The target is a DUF192 domain-containing protein from Myxococcia: MRPTRAVTRSLLALAIILSSTISACASEPRVVLHTASGEVPVTVEVVSTPAQQAIGLMYRKELGAMAGMLFVFDTTVEHPFWMKNTVLPLDMIFLGEDRKVIGIVKDAVPFTTTARTVGAPSRYVLEVNAGFSTKHGVKGGDLVSFENIPAAP

The starting design is a 65-residue minibinder: QILFFDPKNEEEDLKYLKEAREILKKRKDDDDDDDDDADDLDEELQQIDDLYYDQMRRRRRRRRR

Here is the predicted structure of the unmutated complex.
């Protein structure tokens, strides 16, 4: 006896798989920097808890050229940054509550523990590869739009 | 990453340490062949405790001034 019922179940499973695969890329968190020379999209990992923010990019070995980490804080105060346990050279782009660039720490040297500030309160910080800000012409006053970032008020 | 952690209370600080340990554990697992080496994991978890203690000590020194 060879039941034909097993073939019917395989066809139903195939239909379900096709309908569930569409959405992954459309939901990816992004920021868009509006520079004088155009829009610069960056795919971000969002860190919003104290633990996530304290670890940041520690022990990461790679960061894509158009990828970054967006820090979302509960308060708008000065947030000093450092490069402890961080091998990737980074630019740190500090954003005000209005999502404008208030200052940039360029070319933060790996493994250095000196405090980095821009002398003004920030609500967000974007960490990207070192050289990003110069290459893309990111300046103080540039607006940054957030896409698919529900943690950001 | 941020240099200062602002401690709140015992419950929130324990939640912070637990979450930080889980993040580091995930990063070690993604880097290796899923090798479950408890000795290496203990050293990384000690780094989390050291980060917390160092940030607590830095905050107390700023208060004294």
């Amino acid at each position: 006896m060879r039941p034909t019922r097993a073939v019917t179940r395989s066809l139903l499973a195939l239909a379900i798989i096709l309908s569930s695969t569409i959405s992954a890329c459309a939901s990816e968190p992004r920021v868009v920097l509006h520079t004088a020379s155009g829009e610069v999209p960056v795919t971000v990992e969002v860190v919003s808890t104290p633990a996530q923010q304290a670890i940041g990019l520690m022990y990461r070995k790679e960061l894509g050229a158009m990828a970054g980490m967006l820090f979302v804080f509960d308060t708008t105060v000065e947030h000093p940054f450092w490069m402890k346990n961080t091998v990737l050279p980074l630019d740190m782009i500090f954003l005000g509550e209005d999502r404008k660039v208030i200052g940039i720490v360029k070319d933060a040297v790996p493994f250095t523990t000196t405090a980095r500030t821009v002398g003004a309160p920030s609500r967000y910080v974007l960490e990207v590869n070192a050289g990003f800000s110069t290459k893309h012409g990111v300046k103080g006053g540039d607006l940054v739009s957030f896409e698919n970032i529900p943690a950001a008020p | 990453q941020i240099l200062f952690f602002d401690p709140k209370n015992e419950e929130e600080d324990l939640k912070y340490l637990k979450e930080a340990r889980e993040i580091l554990k995930k990063r070690k697992d993604d880097d290796d062949d899923d090798d479950d080496d408890a000795d290496d994991l203990d050293e990384e978890l000690q780094q989390i405790d050291d980060l917390y203690y160092d940030q607590m000590r830095r905050r107390r020194r700023r208060r004294r001034r």

The binder's N-terminal tail lies along the target's Pro80 to Trp82, making backbone hydrogen bonds. Its first helix rests on the short target helix from Pro50 to Ile55, and its second reaches the target's Met58, Tyr59 and Lys84. All structures and binding outcomes here are computed, not measured. Each round makes substitutions in the template, the best binder so far.

Round 1. Binder Leu3 touches the target's Pro80 and Trp82, and binder Gln47 hydrogen-bonds to target Tyr59. Would I regret ordering Leu3 to Val with Gln47 to Leu?

Prediction: Not really; modelled binding is about unchanged, and the template stays. Val3 keeps the backbone bond to target Pro80 and adds Phe81 and Ala115, perhaps offsetting the hydrogen bond lost at position 47.

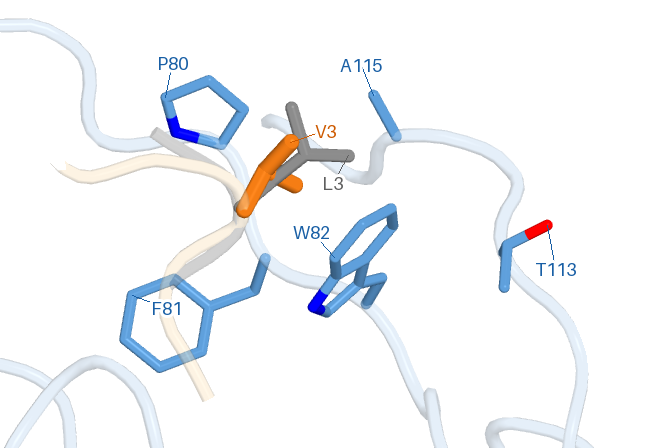
Leu3 to Val beside target Pro80, Phe81 and Trp82, with the old side chain gray, the new one orange and target residues blue. In every panel, a dashed line is a polar contact in that particular model; some don't hold up in repeat predictions, and the text doesn't count them.

Round 2. Binder Leu3 and Phe4 both lean on target Pro80, while binder Leu41 has no lasting contact. Would a variant with Leu3 to Asn, Phe4 to Ile and Leu41 to Ala outcompete the template?

Prediction: No, plausibly it would lose. It finds no reliable pose, so contacts cannot explain the result.

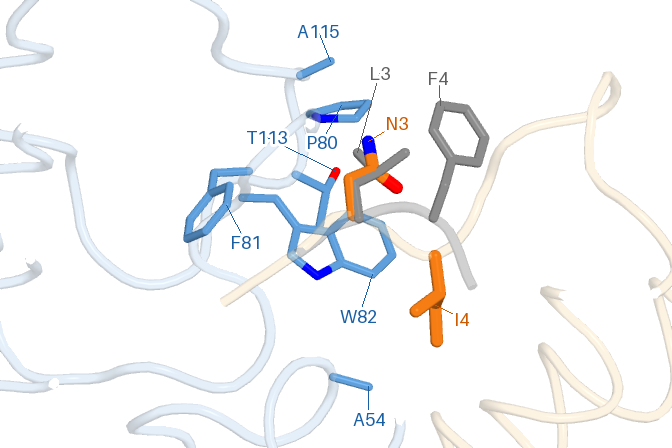
Leu3 to Asn and Phe4 to Ile near target Pro80, Phe81 and Trp82.

Round 3. Binder Tyr16 covers the target's Pro50, Ala51 and Ala54, and binder Leu24 meets target Ile55 and Tyr59. Gain, loss or no change from Tyr16 to Ala with Leu24 to Ser?

Prediction: Loss, with no dependable pose. Shrinking both side chains probably strips the first helix of hydrophobic contact.

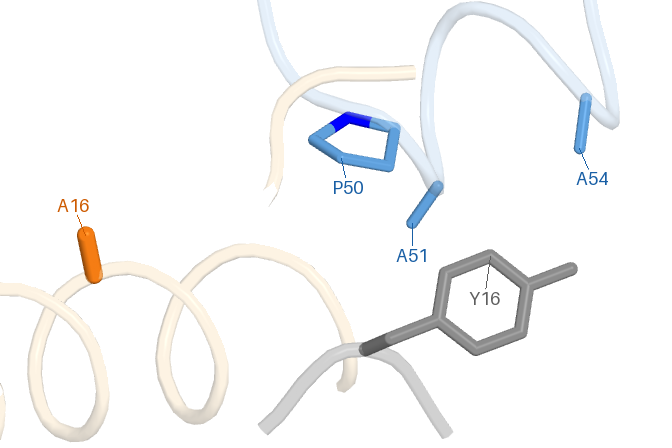
Tyr16 to Ala, overlaid on the earlier pose, with target Pro50, Ala51 and Ala54.

Round 4. Binder Ile2 fills a pocket formed by the target's Gln53, Phe73, His79 and Phe81, and binder Phe4 touches target Pro80. Is Ile2 to Gly with Phe4 to Ile an order I'd regret?

Prediction: No, computed binding improves, and this becomes the template. Gly2 only grazes target Ala54 and Trp82, Ile4 has no stable contact, and binder Asp35 gains a salt bridge to target Lys61. The thinner tail contacts leave the gain largely unexplained.

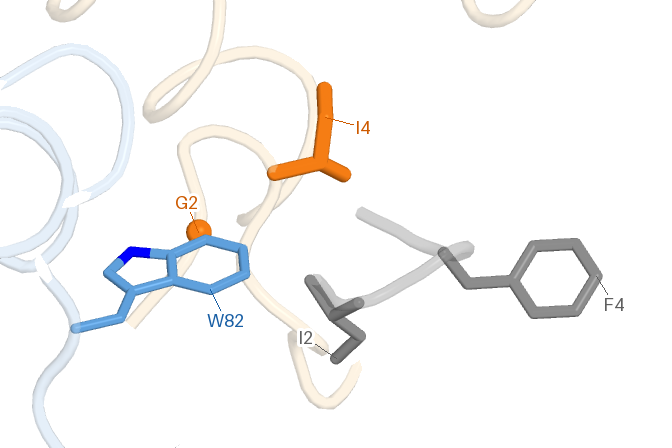
Ile2 to Gly and Phe4 to Ile near target Trp82, with the earlier binder overlaid on the variant's pose.

Round 5. Binder Tyr16 lies on the target helix, binder Arg27 hydrogen-bonds to the backbone of target Gly56 and Met58, and binder Leu41 now touches target Tyr59. Would Tyr16 to Ala, Arg27 to Gln and Leu41 to Ile together beat the template?

Prediction: No, they would lose heavily, and no pose is trustworthy. Ala16 is shared with round 3, making the missing ring a suspect, though it is never tested alone.

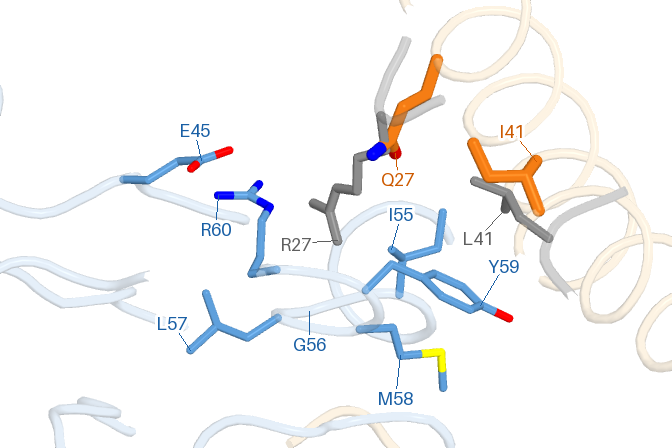
Arg27 to Gln and Leu41 to Ile beside target Gly56 through Arg60.

Round 6. Binder Gln1 now makes a backbone hydrogen bond to target Trp82, and binder Tyr16 still covers target Pro50, Ala51 and Ala54. Gain, loss or no change from Gln1 to Gly with Tyr16 to Phe?

Prediction: Gain, giving a new template. Phe16 keeps the ring's contacts, and Gly1 bonds through its backbone to target Leu57 and Glu127. The tail sits one residue along from where it began: Gly2 pairs with target Trp82, Leu3 takes the pocket and Ile4 pairs with target Pro80. The small glycines probably permit this fit.

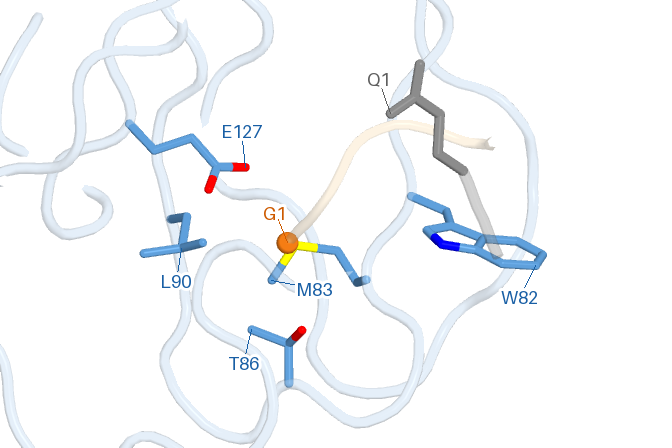
Gln1 to Gly near target Trp82, Thr86 and Glu127, with the earlier binder overlaid on the variant's pose.

Round 7. Binder Gly2 pairs with target Trp82, binder Leu3 fills the pocket, and binder Leu41 touches target Tyr59. Would I regret ordering Gly2 to Tyr, Leu3 to His and Leu41 to Phe together?

Prediction: Probably; expected binding gets much worse, with no settled pose. A ring at position 2 may crowd the backbone pairing, but the effects cannot be separated.

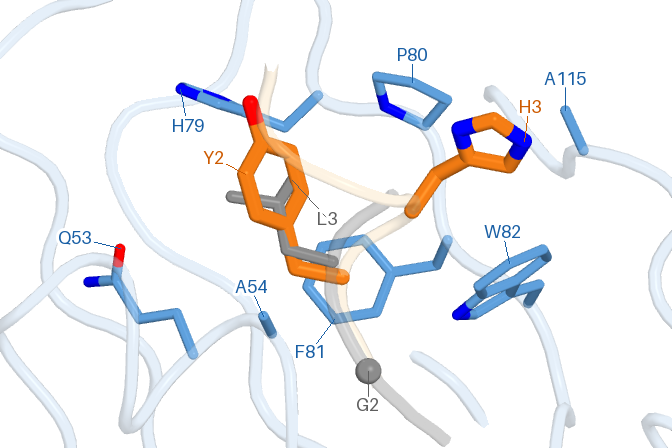
Gly2 to Tyr and Leu3 to His near target Gln53, Phe81 and Trp82.

Round 8. Binder Gly2 lies against target Trp82, while binder Glu19 hydrogen-bonds to target Thr49 and touches Ala51. Would Gly2 to Asp with Glu19 to Tyr outcompete the template?

Prediction: No, it would fall far behind, without a convincing pose. A carboxylate among the target's aromatic rings could be costly, as could disturbing the Thr49 bond.

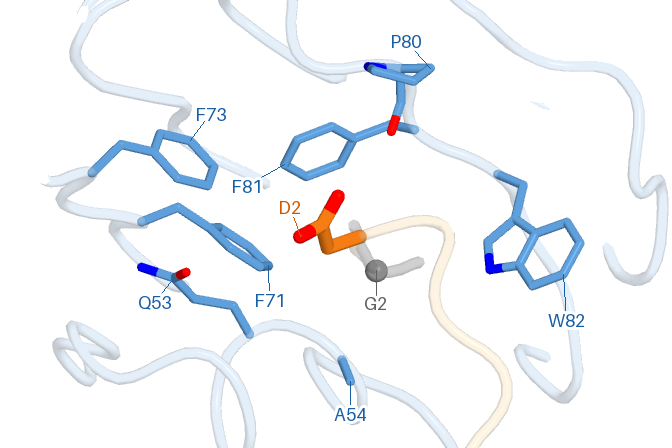
Gly2 to Asp near target Phe71, Phe73, Phe81 and Trp82.

Round 9. Binder Gly1 bonds to target Leu57 and Glu127, binder Ile4 contacts target Pro80, Phe81, Trp82 and Ala115, and binder Leu41 meets target Tyr59. Gain, loss or no change from Gly1 to Thr, Ile4 to Arg and Leu41 to Ile?

Prediction: Loss. Thr1 adds bonds to target Trp82 and Glu127, Arg4 reaches the backbone of target Thr113, and Ile41 keeps its contact, but binder Phe5 leaves target Pro50. The extra polar bonds may not repay the cost of shedding water.

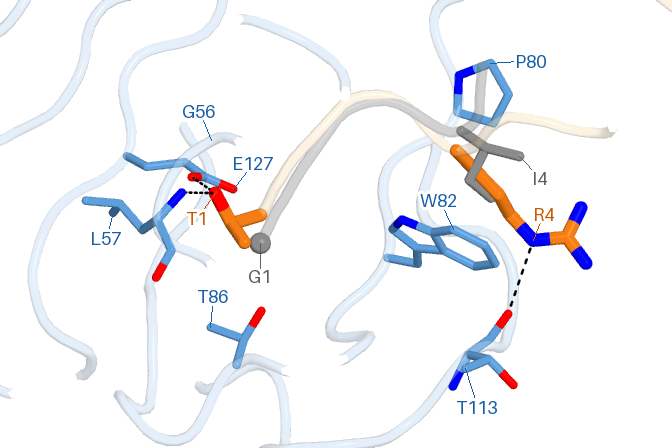
Gly1 to Thr and Ile4 to Arg with target Leu57, Trp82, Thr113 and Glu127.

Round 10. Binder Leu3 occupies the pocket, and binder Ala20 brushes target Ala51 and Ile55. Is Leu3 to Tyr with Ala20 to Lys something I'd regret ordering?

Prediction: Probably; modelled binding drops sharply. Tyr3 keeps the pocket contacts, but the binder shifts, Lys20 finds no partner, and binder Glu19 loses its bond to target Thr49. Lysine may be too long to fit between the helices.

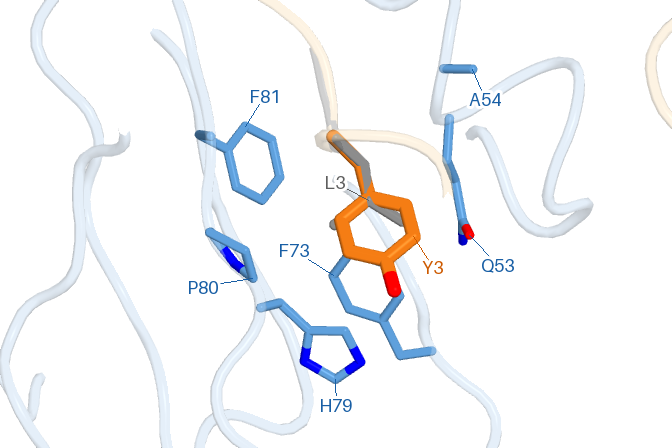
Leu3 to Tyr among target Gln53, Phe73, His79 and Phe81.

Round 11. Binder Gly2 and Ile4 pair with target Trp82 and Pro80, and binder Arg27 bonds to the target backbone beside the like-charged Arg60. Would Gly2 to Trp, Ile4 to Val and Arg27 to Tyr together outcompete the template?

Prediction: No, plausibly they would lose. Trp2 takes the pocket, pulling the tail back to its original alignment and leaving Val4 with little contact. Tyr27 meets target Tyr59 and Arg60 but gives up the backbone bonds. Either change could cost affinity.

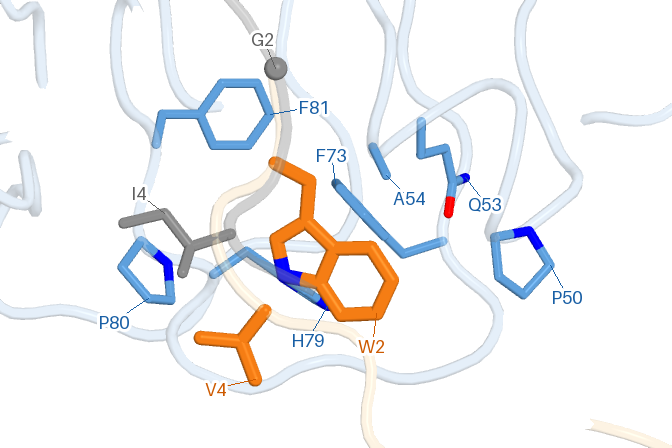
Gly2 to Trp and Ile4 to Val near target Gln53, Phe73, Pro80 and Phe81.

Round 12. Binder Leu3 sits in the pocket, and binder Asp37 forms a salt bridge with target Lys61. Gain, loss or no change from Leu3 to Tyr with Asp37 to Leu?

Prediction: Gain, and both enter the template. Tyr3 preserves the pocket contacts, while Leu37 settles against target Tyr59, Lys61, Val87 and Phe111. Covering that mostly hydrophobic patch may be worth more than an exposed salt bridge. The result also points to Lys20 as the trouble in round 10.

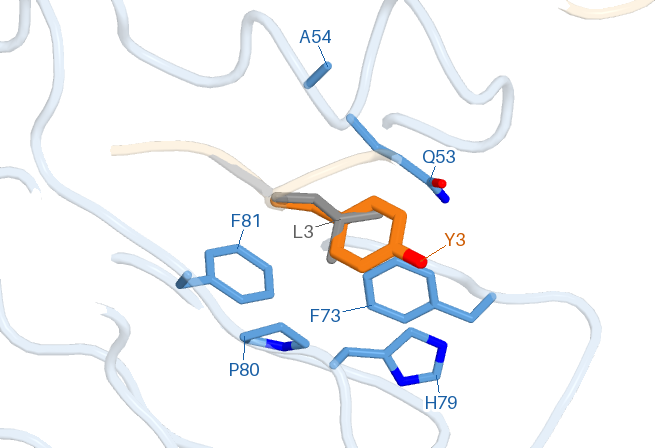
Leu3 to Tyr with target Gln53, Phe73, His79 and Phe81.

Round 13. Binder Leu24 touches target Ile55 and Tyr59, and binder Leu37 covers the Val87 patch of the target. Would I regret ordering Leu24 to Tyr with Leu37 to Met?

Prediction: Probably; computed binding is far weaker. Tyr24 keeps the same partners, but Met37 misses target Val87 and Phe111, and binder Arg27 slips off target Arg60. Branched leucine may fit the patch better, or the new ring may crowd its neighbors.

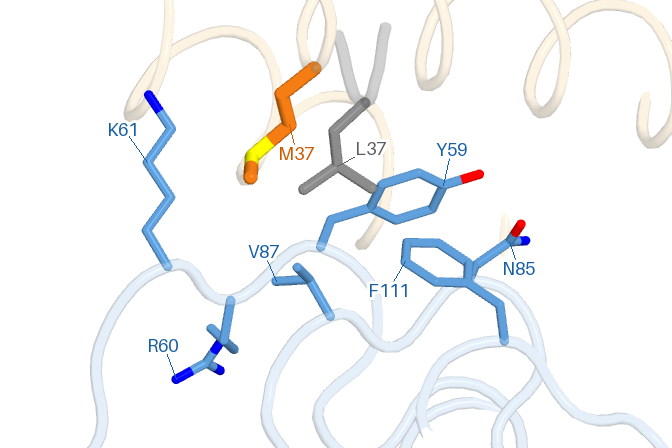
Leu37 to Met near target Tyr59, Lys61, Val87 and Phe111.

Round 14. Binder Glu19 bonds to target Thr49, and binder Ala20 skims target Ala51 and Ile55. Would Glu19 to Asn with Ala20 to Asp beat the template?

Prediction: No, it would lose by a wide margin. Asn19 loses contact, probably being too short, and Asp20 puts a charge beside nonpolar target Ala51. The salt bridge from binder Asp35 to target Lys61 also goes.

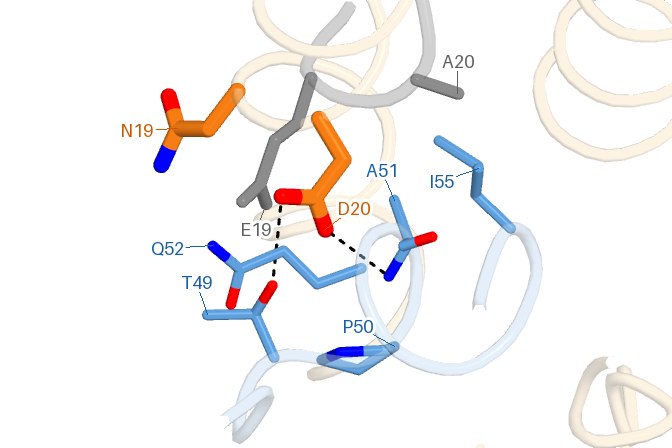
Glu19 to Asn and Ala20 to Asp beside target Thr49, Ala51 and Ile55.

Round 15. Binder Tyr3 fills the pocket, binder Asp31 forms a salt bridge with target Lys61, and binder Arg63 has no regular partner. Gain, loss or no change from Tyr3 to Asn, Asp31 to Leu and Arg63 to Leu?

Prediction: Gain; the template takes all three. Asn3 stays in the pocket and hydrogen-bonds to the backbone of target Pro80, Leu31 rests on target Lys61, and Leu63 stays clear. Binder Glu44 gains a salt bridge to target Lys84. Asn3 may suit the tail's present alignment better than that of round 2, though credit cannot be divided.

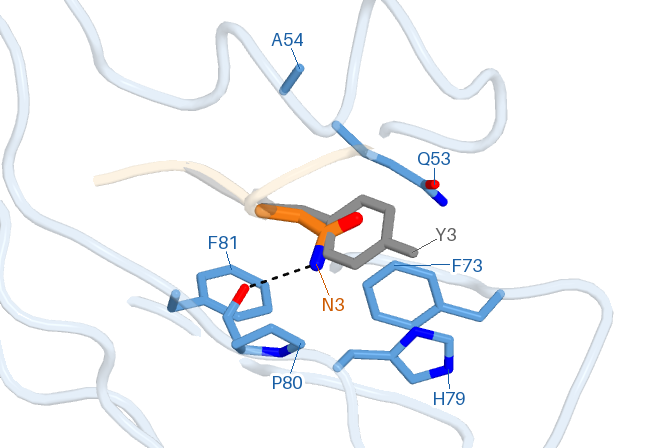
Tyr3 to Asn with target Gln53, Phe73, Pro80 and Phe81.

Round 16. Binder Gly1 bonds to target Leu57 and Glu127, and binder Asp40 grazes target Tyr59. Is Gly1 to Asn with Asp40 to Asn an order I'd regret?

Prediction: Probably; expected binding gets worse. Asn40 remains peripheral. Asn1 bonds to target Trp82 and Thr86, but binder Gly2 loses its Trp82 pairing and Asn3 its bond to target Pro80. A side chain at the tip seems to unsettle the tail.

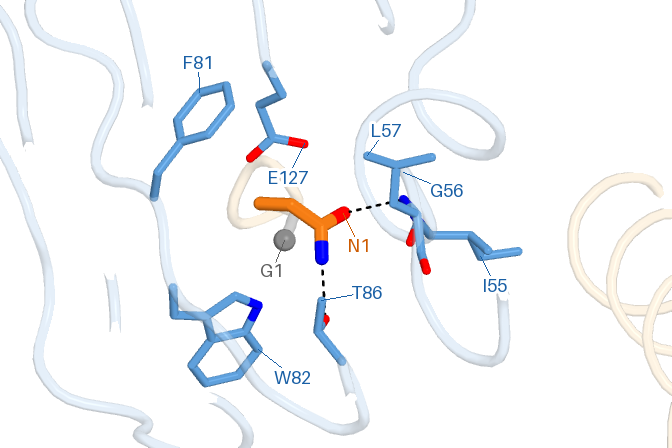
Gly1 to Asn near target Leu57, Trp82, Thr86 and Glu127.

Round 17. Binder Asp40 only just reaches target Tyr59, and binder Arg59 has no lasting contact. Would Asp40 to Leu with Arg59 to Tyr outcompete the template?

Prediction: Plausibly not; they look evenly matched, so the template stands. Leu40 merely brushes target Tyr59, Asn85 and Phe111, and the binder's new tyrosine stays off the interface, so little is likely to be buried.

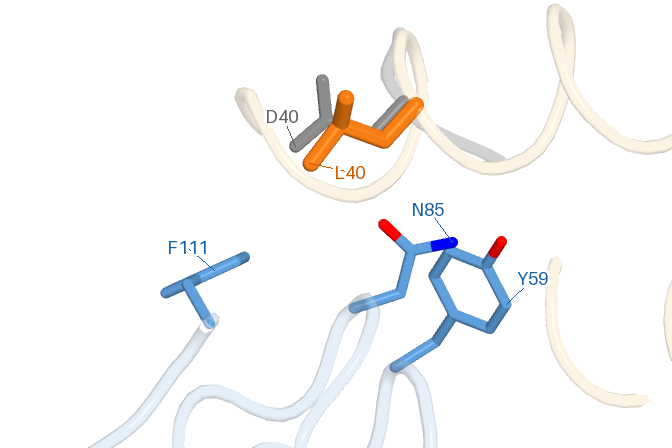
Asp40 to Leu near target Tyr59, Asn85 and Phe111.

Round 18. Binder Leu41 touches target Tyr59, while binder Gln47 no longer holds a contact. Gain, loss or no change from Leu41 to Ala with Gln47 to Glu?

Prediction: No real change, and neither is kept. Ala41 still meets target Tyr59 and Glu47 has no partner, suggesting that a methyl group suffices at position 41.

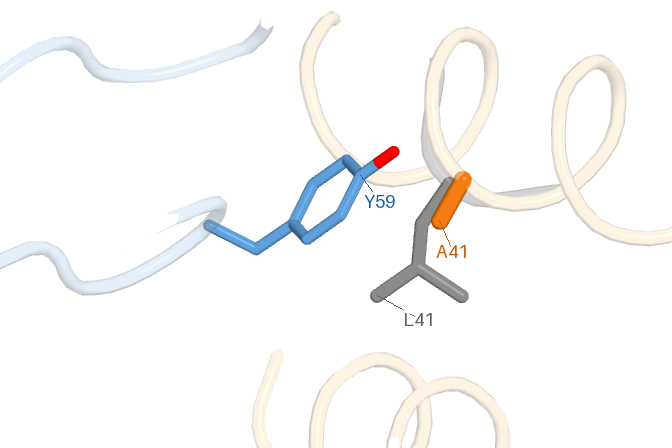
Leu41 to Ala beside target Tyr59.

Round 19. Binder Glu19 bonds to target Thr49, binder Asp35 pairs with target Lys61, and binder Leu41 touches target Tyr59. Would I regret ordering Glu19 to Gln, Asp35 to Asn and Leu41 to Glu together?

Prediction: Probably; modelled binding gets much worse. Gln19 loses the hydrogen bond, Asn35 and Glu41 lose contact, and the binder shifts, lifting Leu37 off target Tyr59 and Lys61. Removing two useful charges while placing another at a nonpolar contact probably loosens both helices.

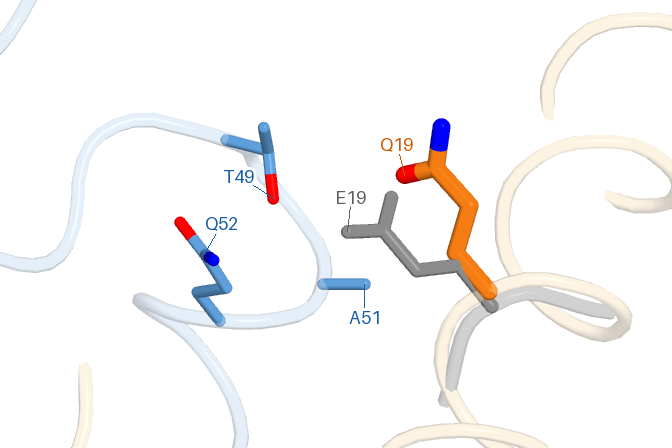
Glu19 to Gln near target Thr49, Ala51 and Gln52.

The best design is the round 15 template, predicted to bind far better than the start and with a confidently modelled interface: GGNIFDPKNEEEDLKFLKEAREILKKRKDDLDDDDDLADDLDEELQQIDDLYYDQMRRRRRRLRR

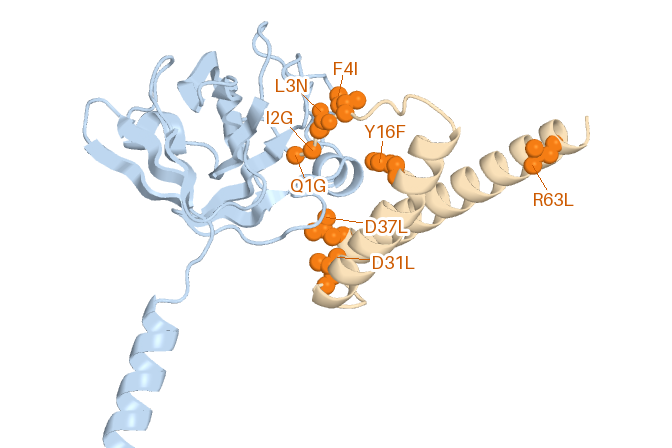
The whole final complex, with the target pale blue, the binder pale orange and side chains that differ from the start as orange spheres.

The predictions favor a binder tail that pairs backbone to backbone with the target's Leu57, Trp82, Gln53 and Pro80. Glycine suits binder positions 1 and 2, position 3 accepts Leu, Tyr or Asn in the pocket by target Phe73 and Phe81, and Ile4 covers the surface by target Pro80 and Ala115.

Against the target helix, they favor an aromatic ring at binder position 16, Glu19 for target Thr49, a small Ala20, aliphatic Ile23 and Leu24 on target Ile55, and Arg27 for the target backbone just beyond. Around target Tyr59, Lys61 and Val87, they favor the binder's Leu31, Leu37 and acidic Asp35 with a nonpolar residue at 41, while binder Glu44 pairs with target Lys84.

They argue against adding side chains back at binder positions 1 and 2, losing the ring at 16 or the acid at 19, and placing a charge at 20 or 41. Every round combines substitutions, so these preferences are inferences.